Biochemist: The target is a flavodoxin-like domain-containing protein from Eubacteriales.

Target sequence: MKTAFVFYSYTGKTRALAEKRAGKEQAELIEIKEKKRRSTVAAYVLGSLAARRQKRAEIEPVAADFADYDKIVVAVPLWAGFPAPAFNSILELLPRGAKVELIITSGSGNSTGSREKTMALAASKGVQIVSYEDVKTAE

Starting minibinder: HLGPEELAAAEAAFRVRALAETRAIIDGFRRDPGEISPEELRWLERMLRHLESLTPAEVVRPIVVNGPPFQ

In silico complex, binder last:
């Protein structure tokens, strides 16, 4: 079984989770990085709005072909009650019919307010979320 | 290397700048909303009031360390 563990991390908390989980199942770890060079404050304010609107982030090119993997895990932080905009960008990289195990990291460990919209967005892109997990990273 | 007074001053300056930048973003949308909805603009106004309620260290922490927990 060939597993891709795809993640976006803002302050490193999601990265720490991804490294631990991918190491345990010997998954290939794939980090998604944003291109954006806004001030930290503008990134916080506008990124929160973008997440709530389910907008994409501008991301650095990703060399991986996700059709090559039997299992895809996606881990992203929760911003303003929604997955960070990089999640929406990741959905655009996945082949139609892809089956995804989704991990949402947050201080609260609670993304129920956006879950239905997240599931609907993925479905609209032909992506099936087969597992949905909230992980609390409050520190 | 900063001492306690220098660190506090830096955090206070950051808070002033963060509030000013947030206000400027909101004012820009008030002048030219584009596609922002009234509800989204009110949400941004609530975010500003939330940031205004925080100490300098509390503003630095979520913006620099944690990412946006605000809902």
């Amino acid at each position: 079984m060939k597993t891709a563990f795809v993640f976006y991390s803002y302050t490193g908390k999601t990265r720490a989770l991804a490294e631990k989980r991918a190491g345990k199942e010997q998954a290939e770890l794939i980090e998604i990085k944003e291109k954006k060079r806004r001030s930290t404050v503008a990134a916080y304010v506008l990124g929160s709005l973008a997440a709530r609107r389910q907008k994409r982030a501008e991301i650095e090119p990703v060399a991986a072909d996700f059709a090559d993997y039997d299992k895809i895990v996606v881990a992203v932080p929760l911003w303003a009650g929604f997955p960070a905009p990089a999640f929406n960008s990741i959905l655009e990289l996945l082949p139609r019919g892809a089956k995804v195990e989704l991990i949402i990291t947050s201080g609260s460990g609670n993304s129920t307010g956006s879950r239905e919209k997240t599931m609907a967005l993925a479905a609209s892109k032909g992506v099936q979320i087969v597992s949905y997990e909230d992980v609390k990273t409050a520190e | 290397h900063l001492g306690p007074e220098e660190l506090a001053a830096a955090e206070a300056a950051f808070r002033v700048r963060a509030l000013a930048e947030t206000r400027a973003i909101i004012d820009g949308f008030r002048r030219d909303p584009g596609e922002i909805s009234p509800e989204e603009l009110r949400w941004l106004e609530r975010m500003l009031r939330h940031l205004e309620s925080l100490t300098p260290a509390e503003v630095v922490r979520p913006i620099v360390v944690n990412g946006p927990p605000f809902q």

Structural biologist: All the structures and binding effects here are predicted by computation, not measured in a laboratory.

Biochemist: What does I63V do in the binder's third helix?

Structural biologist: Ile63 rests against the target's Thr40 and Tyr44. Predicted affinity falls with valine, so the starting design remains the current lead. Val63 keeps Tyr44 but loses Thr40, probably because it is a carbon short of bridging them.

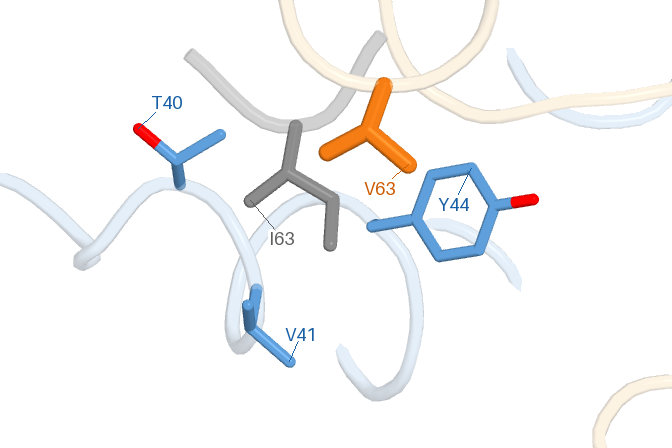
I63V beside the target's Thr40, Val41 and Tyr44, with the old side chain gray, the new one orange and target residues blue. Throughout, dashed lines are the polar contacts of just the one model drawn; a bond that most other predictions lack is treated as absent in the text.

Biochemist: And P69S, in the binder's tail?

Structural biologist: Pro69 lies against the target's Tyr44. The mutation is predicted to strengthen binding and joins the lead. Ser69 only grazes Tyr44, so its own contacts don't explain the gain. Removing the proline ring may let the tail settle differently.

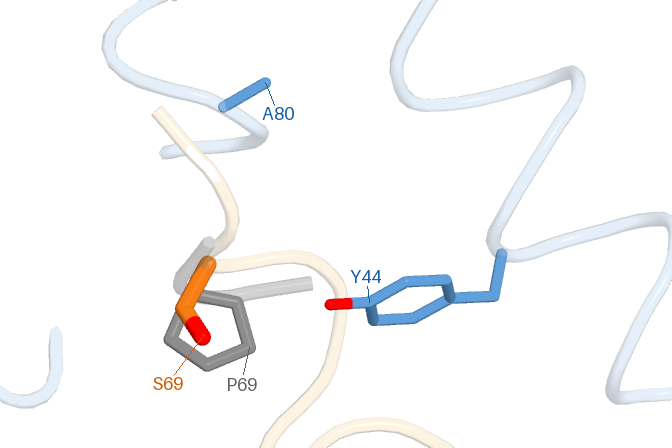
P69S with the target's Tyr44 and Ala80.

Biochemist: What about F14K, in the first helix?

Structural biologist: Phe14 covers the target's Val41. Lysine is predicted to be severely damaging, and the candidate has no reliable placement on the target. A charged, flexible side chain is presumably a poor substitute for a broad nonpolar ring beside valine.

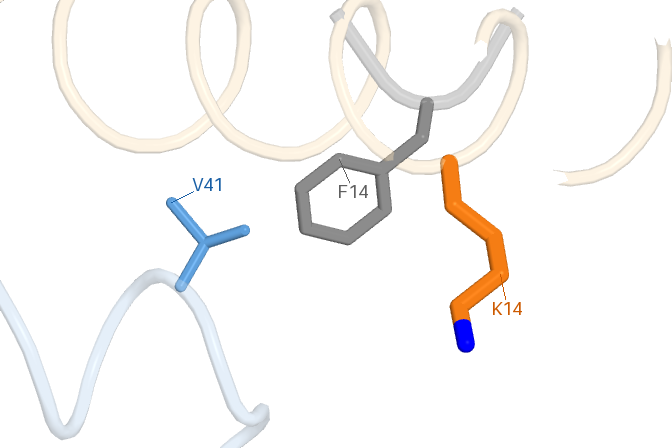
F14K laid onto the earlier design's pose, near the target's Val41.

Biochemist: How does I63L compare with the current lead?

Structural biologist: In this lead, Ile63 touches the target's Thr40, Val41 and Tyr44, and its backbone hydrogen-bonds to Tyr10. The candidate scores below it. Leu63 retains Val41 and Tyr44 but loses Thr40 and the hydrogen bond. Valine also loses Thr40, which suggests the site needs both isoleucine's length and its branching pattern.

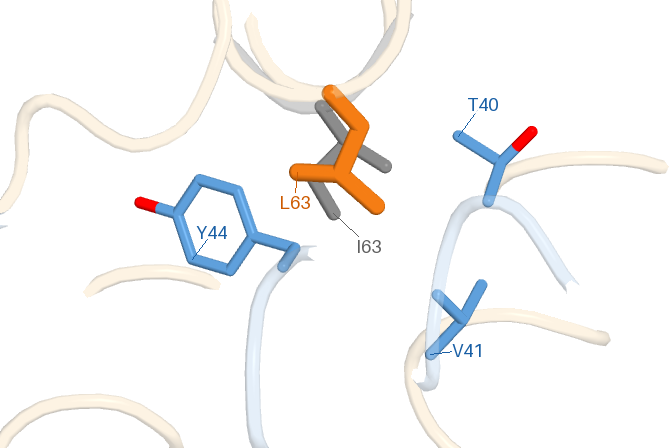
I63L with the target's Thr40, Val41 and Tyr44.

Biochemist: Suppose F29H and P68A come together?

Structural biologist: Phe29, in the first helix, meets the target's Leu46 and Leu49. Pro68, in the tail, nestles against the target's Tyr10, Tyr44 and Trp79, with a backbone-to-backbone hydrogen bond to Ala80. Predicted affinity falls steeply, and no dependable complex emerges. Histidine brings polarity to a leucine patch and alanine offers the aromatic rings less surface, so either or both could be responsible.

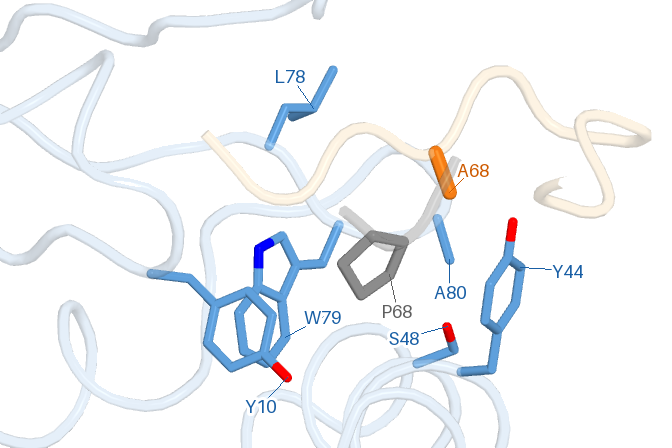
P68A amid the target's Tyr10, Tyr44, Ser48, Leu78, Trp79 and Ala80.

Biochemist: What happens with P68L alone?

Structural biologist: It replaces the same proline in that aromatic cluster, and is predicted to weaken binding greatly. Leu68 still reaches the target's Tyr44 and Trp79 but loses Tyr10 and the Ala80 hydrogen bond. The binder's Ile63 also loses its Tyr10 bond and Val41 contact. Proline's compact ring and constrained backbone may position this whole stretch.

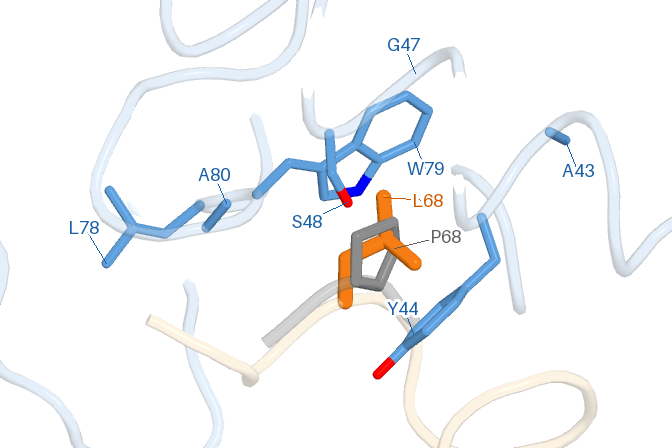
P68L with the target's Tyr44, Trp79, Ala80 and nearby residues.

Biochemist: And F14L?

Structural biologist: Again the ring over the target's Val41 is replaced. The candidate scores far below the lead. Leu14 hardly reaches Val41, the binder's Ile63 loses the same contacts as with P68L, and its Val65 loses a backbone hydrogen bond to the target's Thr11. Being nonpolar seems insufficient here without phenylalanine's size and shape.

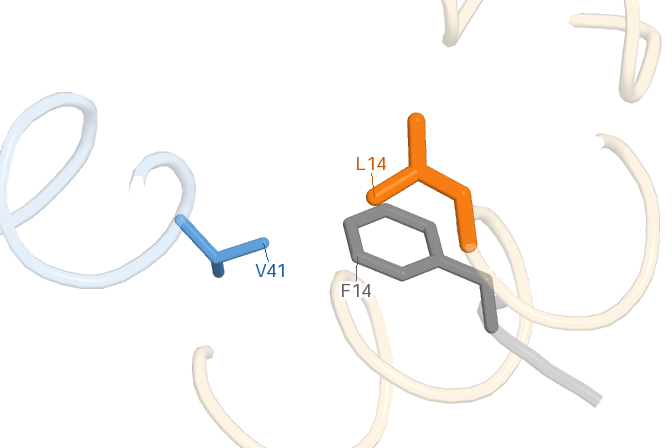
F14L beside the target's Val41.

Biochemist: How about E40Y with R61K?

Structural biologist: Glu40, in the second helix, leans on the target's Leu49 and Arg53 and forms a salt bridge with that arginine. The binder's Arg61 has no stable target contact in this lead. The pair is predicted to be very harmful, leaving the binding arrangement uncertain. Tyrosine cannot supply the salt bridge, a plausible cause, but its effect isn't separated from lysine's.

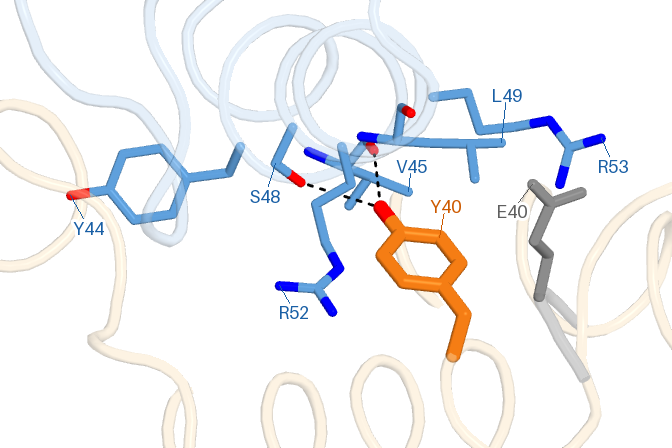
E40Y with the target's Leu49, Arg52, Arg53 and nearby residues.

Biochemist: What does A18G do?

Structural biologist: Ala18, in the first helix, sets its methyl group against the target's Val41. Predicted affinity drops sharply, and the candidate cannot be placed with confidence. Glycine removes that methyl and tends to destabilize helices, and both could matter.

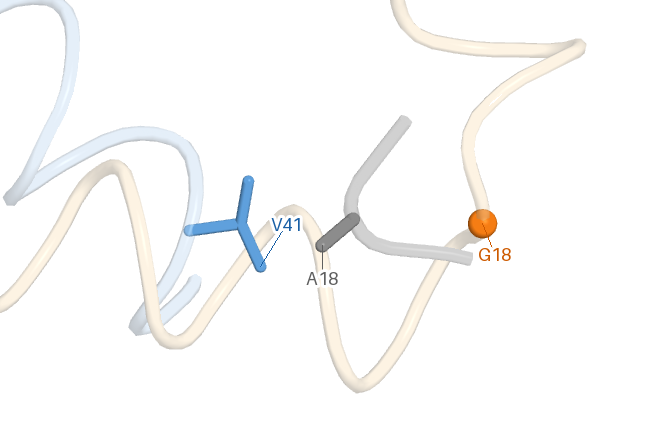
A18G laid onto the earlier design's pose, near the target's Val41.

Biochemist: And L44Y, in the second helix?

Structural biologist: The binder's Leu44 just brushes the target's Val45 and Leu49. Tyrosine is predicted to be highly damaging, with no trustworthy model of the complex. Such light contacts don't explain so large a loss. The bigger ring might crowd the interface or disturb the binder's own helix packing.

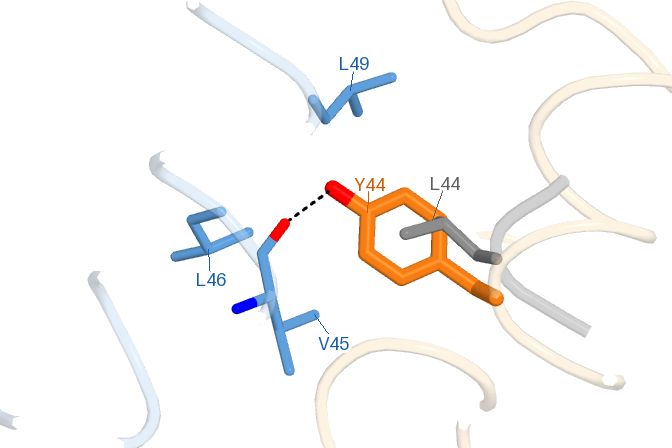
L44Y with the target's Val45, Leu46 and Leu49.

Biochemist: What about V64T, in the third helix?

Structural biologist: Val64 makes glancing contact with the target's Thr11 and Thr40. Threonine is predicted to be tolerated, scoring about level, and the lead keeps valine. The light contacts persist, probably because the two side chains have similar shapes.

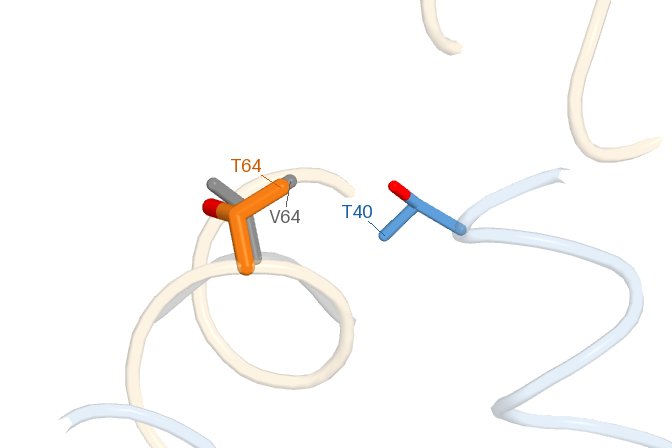
V64T beside the target's Thr40.

Biochemist: And F70Y, in the tail?

Structural biologist: Phe70 skims the target's Tyr44 and Ala80. Predicted affinity is essentially unchanged, so the mutation isn't kept. Tyr70 skims the same residues, and its hydroxyl apparently adds little. The binder's Ile25 loses contact with the target's Leu46 at no evident cost.

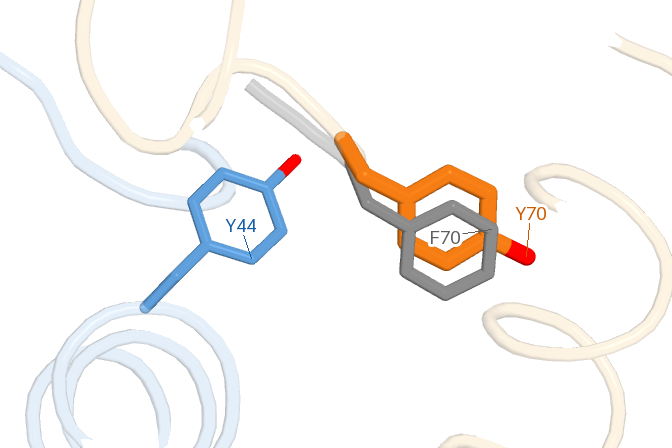
F70Y beside the target's Tyr44.

Biochemist: What comes of E58Q together with P62E?

Structural biologist: Both are in the third helix, where Glu58 has no lasting target contact and Pro62 sits against the target's Tyr44. Predicted affinity rises, and both enter the lead. Glu62 keeps the Tyr44 contact and adds a hydrogen bond to it, while Gln58 stays out of contact. A carboxylate suits tyrosine's hydroxyl, so that bond may contribute, but neither mutation can be credited separately.

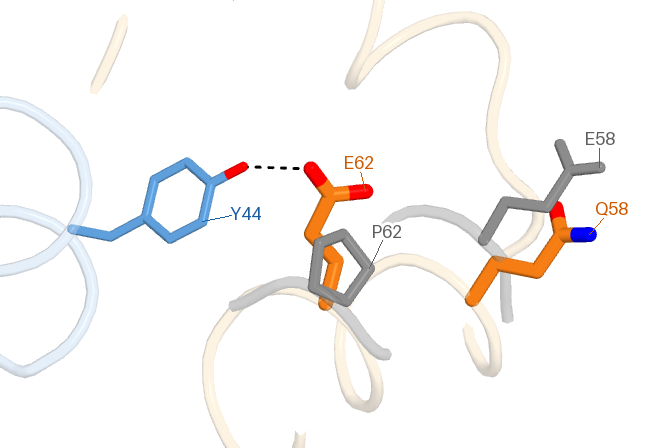
P62E and E58Q with the target's Tyr44.

Biochemist: And F14M combined with P68S?

Structural biologist: These replace the phenylalanine on the target's Val41 and the proline among its Tyr10, Tyr44 and Trp79. The candidate scores below the current lead. Met14 only brushes the target's Thr40 and Val41. Ser68 loses Tyr10, but keeps Tyr44, Trp79 and the Ala80 backbone bond, and adds a hydrogen bond to Ser48. The binder's Gln71 gains a backbone hydrogen bond to the target's Arg52. The new bonds seem not to repay the lost packing, though each mutation's share is unknown.

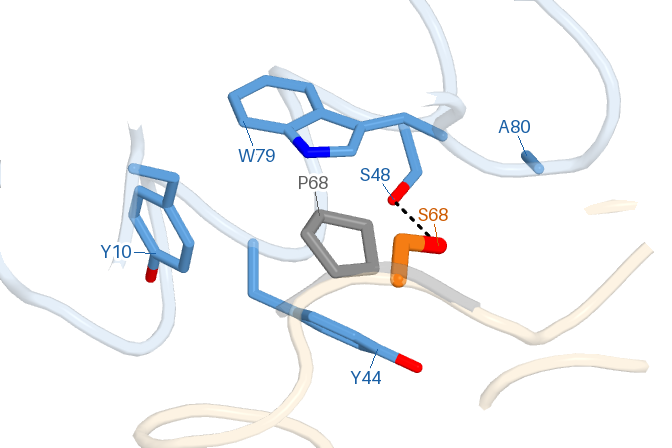
P68S with the target's Tyr10, Tyr44, Ser48, Trp79 and Ala80.

Biochemist: What does D32N do, in the loop after the first helix?

Structural biologist: Asp32 has no consistent contact with the target. Asparagine is predicted to be advantageous and is carried forward. Asn32 makes no steady contact either, so the interface doesn't explain this. Removing the charge might affect the loop's shape.

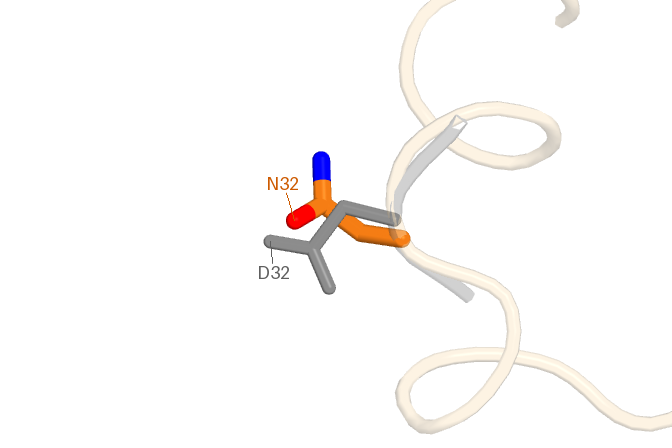
D32N, with no target residue close enough to be drawn.

Biochemist: How about W43T, in the second helix?

Structural biologist: Trp43 spans the target's Ser48, Leu49, Arg52 and Ala80. The mutation is predicted to weaken binding drastically. Thr43 touches only Arg52. The binder's Pro68 trades the target's Tyr10 for side-chain contact with Ser48 and Ala80, and its Gln71 loses Ala80. Its Arg46 also ends up near the target's like-charged Arg52. Threonine is probably too small to fill the space between this target helix and loop.

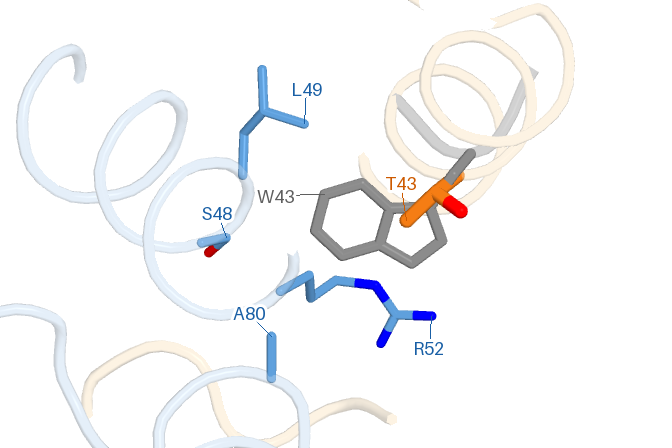
W43T with the target's Ser48, Leu49, Arg52 and Ala80.

Biochemist: And R17K, in the first helix?

Structural biologist: Arg17 has no persistent partner on the target. Lysine is predicted to be harmless, with no gain, so the lead stands. It preserves the charge and likewise makes no steady contact, which may explain the indifference.

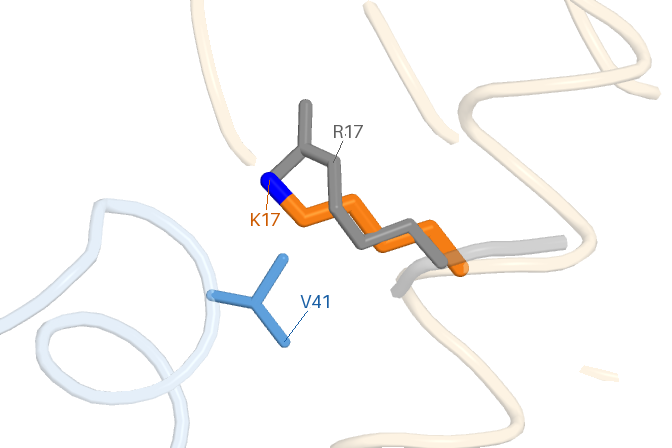
R17K near the target's Val41.

Biochemist: What about P68I?

Structural biologist: Pro68 still contacts the target's Tyr10, Tyr44 and Trp79 and hydrogen-bonds to Ala80's backbone. Predicted affinity falls. Like leucine, Ile68 keeps Tyr44 and Trp79 but loses Tyr10 and the backbone bond, and the binder's Trp43 slips off the target's Leu49. Leucine, isoleucine and serine all miss Tyr10, suggesting that proline's shape suits this cluster especially well.

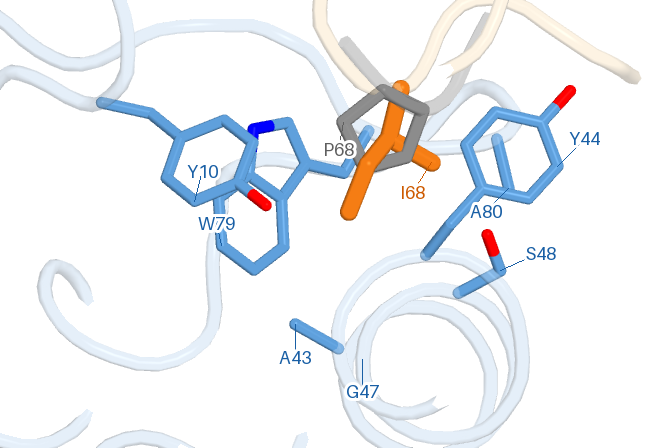
P68I with the target's Tyr10, Tyr44, Trp79, Ala80 and nearby residues.

Biochemist: And E39Q, in the second helix?

Structural biologist: Glu39 forms a salt bridge with the target's Arg52. The candidate scores about the same as the lead and isn't adopted. Gln39 has no stable target contact, so the bridge appears dispensable, perhaps because water competes for those charges.

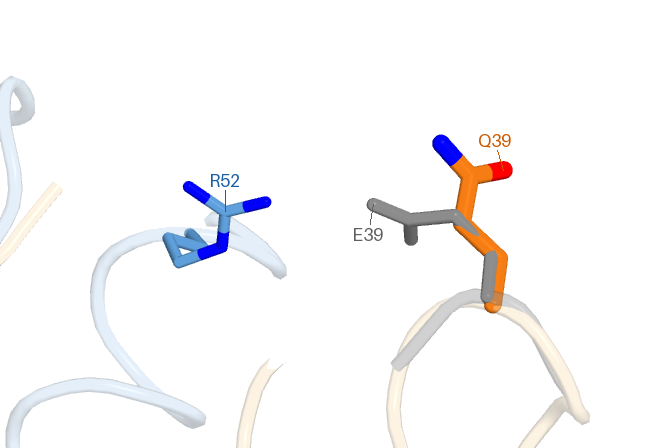
E39Q beside the target's Arg52.

Biochemist: Which design comes out best overall?

Structural biologist: The one carrying P69S, E58Q, P62E and D32N. Its predicted affinity is far above that of the start, and its interface is modelled with confidence.

Final minibinder: HLGPEELAAAEAAFRVRALAETRAIIDGFRRNPGEISPEELRWLERMLRHLESLTPAQVVREIVVNGPSFQ

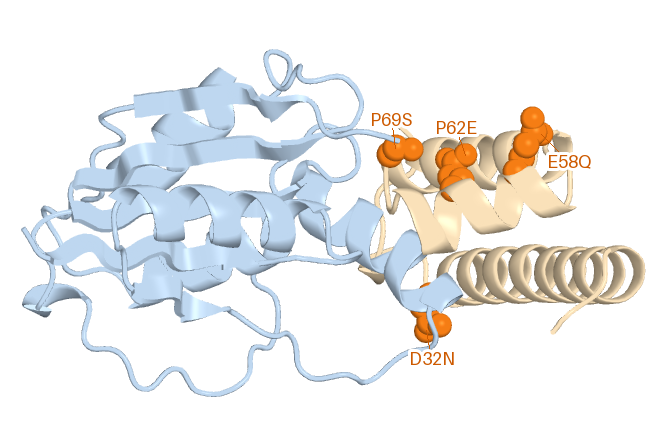
The whole final complex, with the target pale blue, the binder pale orange and side chains that differ from the start as orange spheres.

Biochemist: So what does this target want from a binder?

Structural biologist: The predictions favor close nonpolar packing along the target's helix from Thr40 to Arg53 and against the neighbouring loops. Its Val41 is best served by the binder's large aromatic Phe14 and small Ala18. Binder position 43 needs something broad, like tryptophan, to reach from the target's Leu49 and Arg52 to Ala80. Position 63 favors isoleucine across the target's Thr40 and Tyr44, and position 68 favors proline among its Tyr10, Tyr44 and Trp79. The binder's Ile25, Phe29 and Met47 cover more of the helix, though no candidate isolates their roles.

Among polar contacts, the favored design pairs its Glu40 with the target's Arg53 and its Glu62 with the target's Tyr44, each changed only alongside another mutation. Its Glu39 salt bridge looks optional. Binder positions 17, 64 and 70 accept conservative changes, while Ser69 and Asn32 are predicted to help with little or no direct contact.

The predictions argue against shrinking the binder's Phe14, Ala18, Trp43 or Ile63, putting a charge at 14, enlarging Leu44 to tyrosine, or assuming that another hydrophobic residue can stand in for Ile63 or Pro68.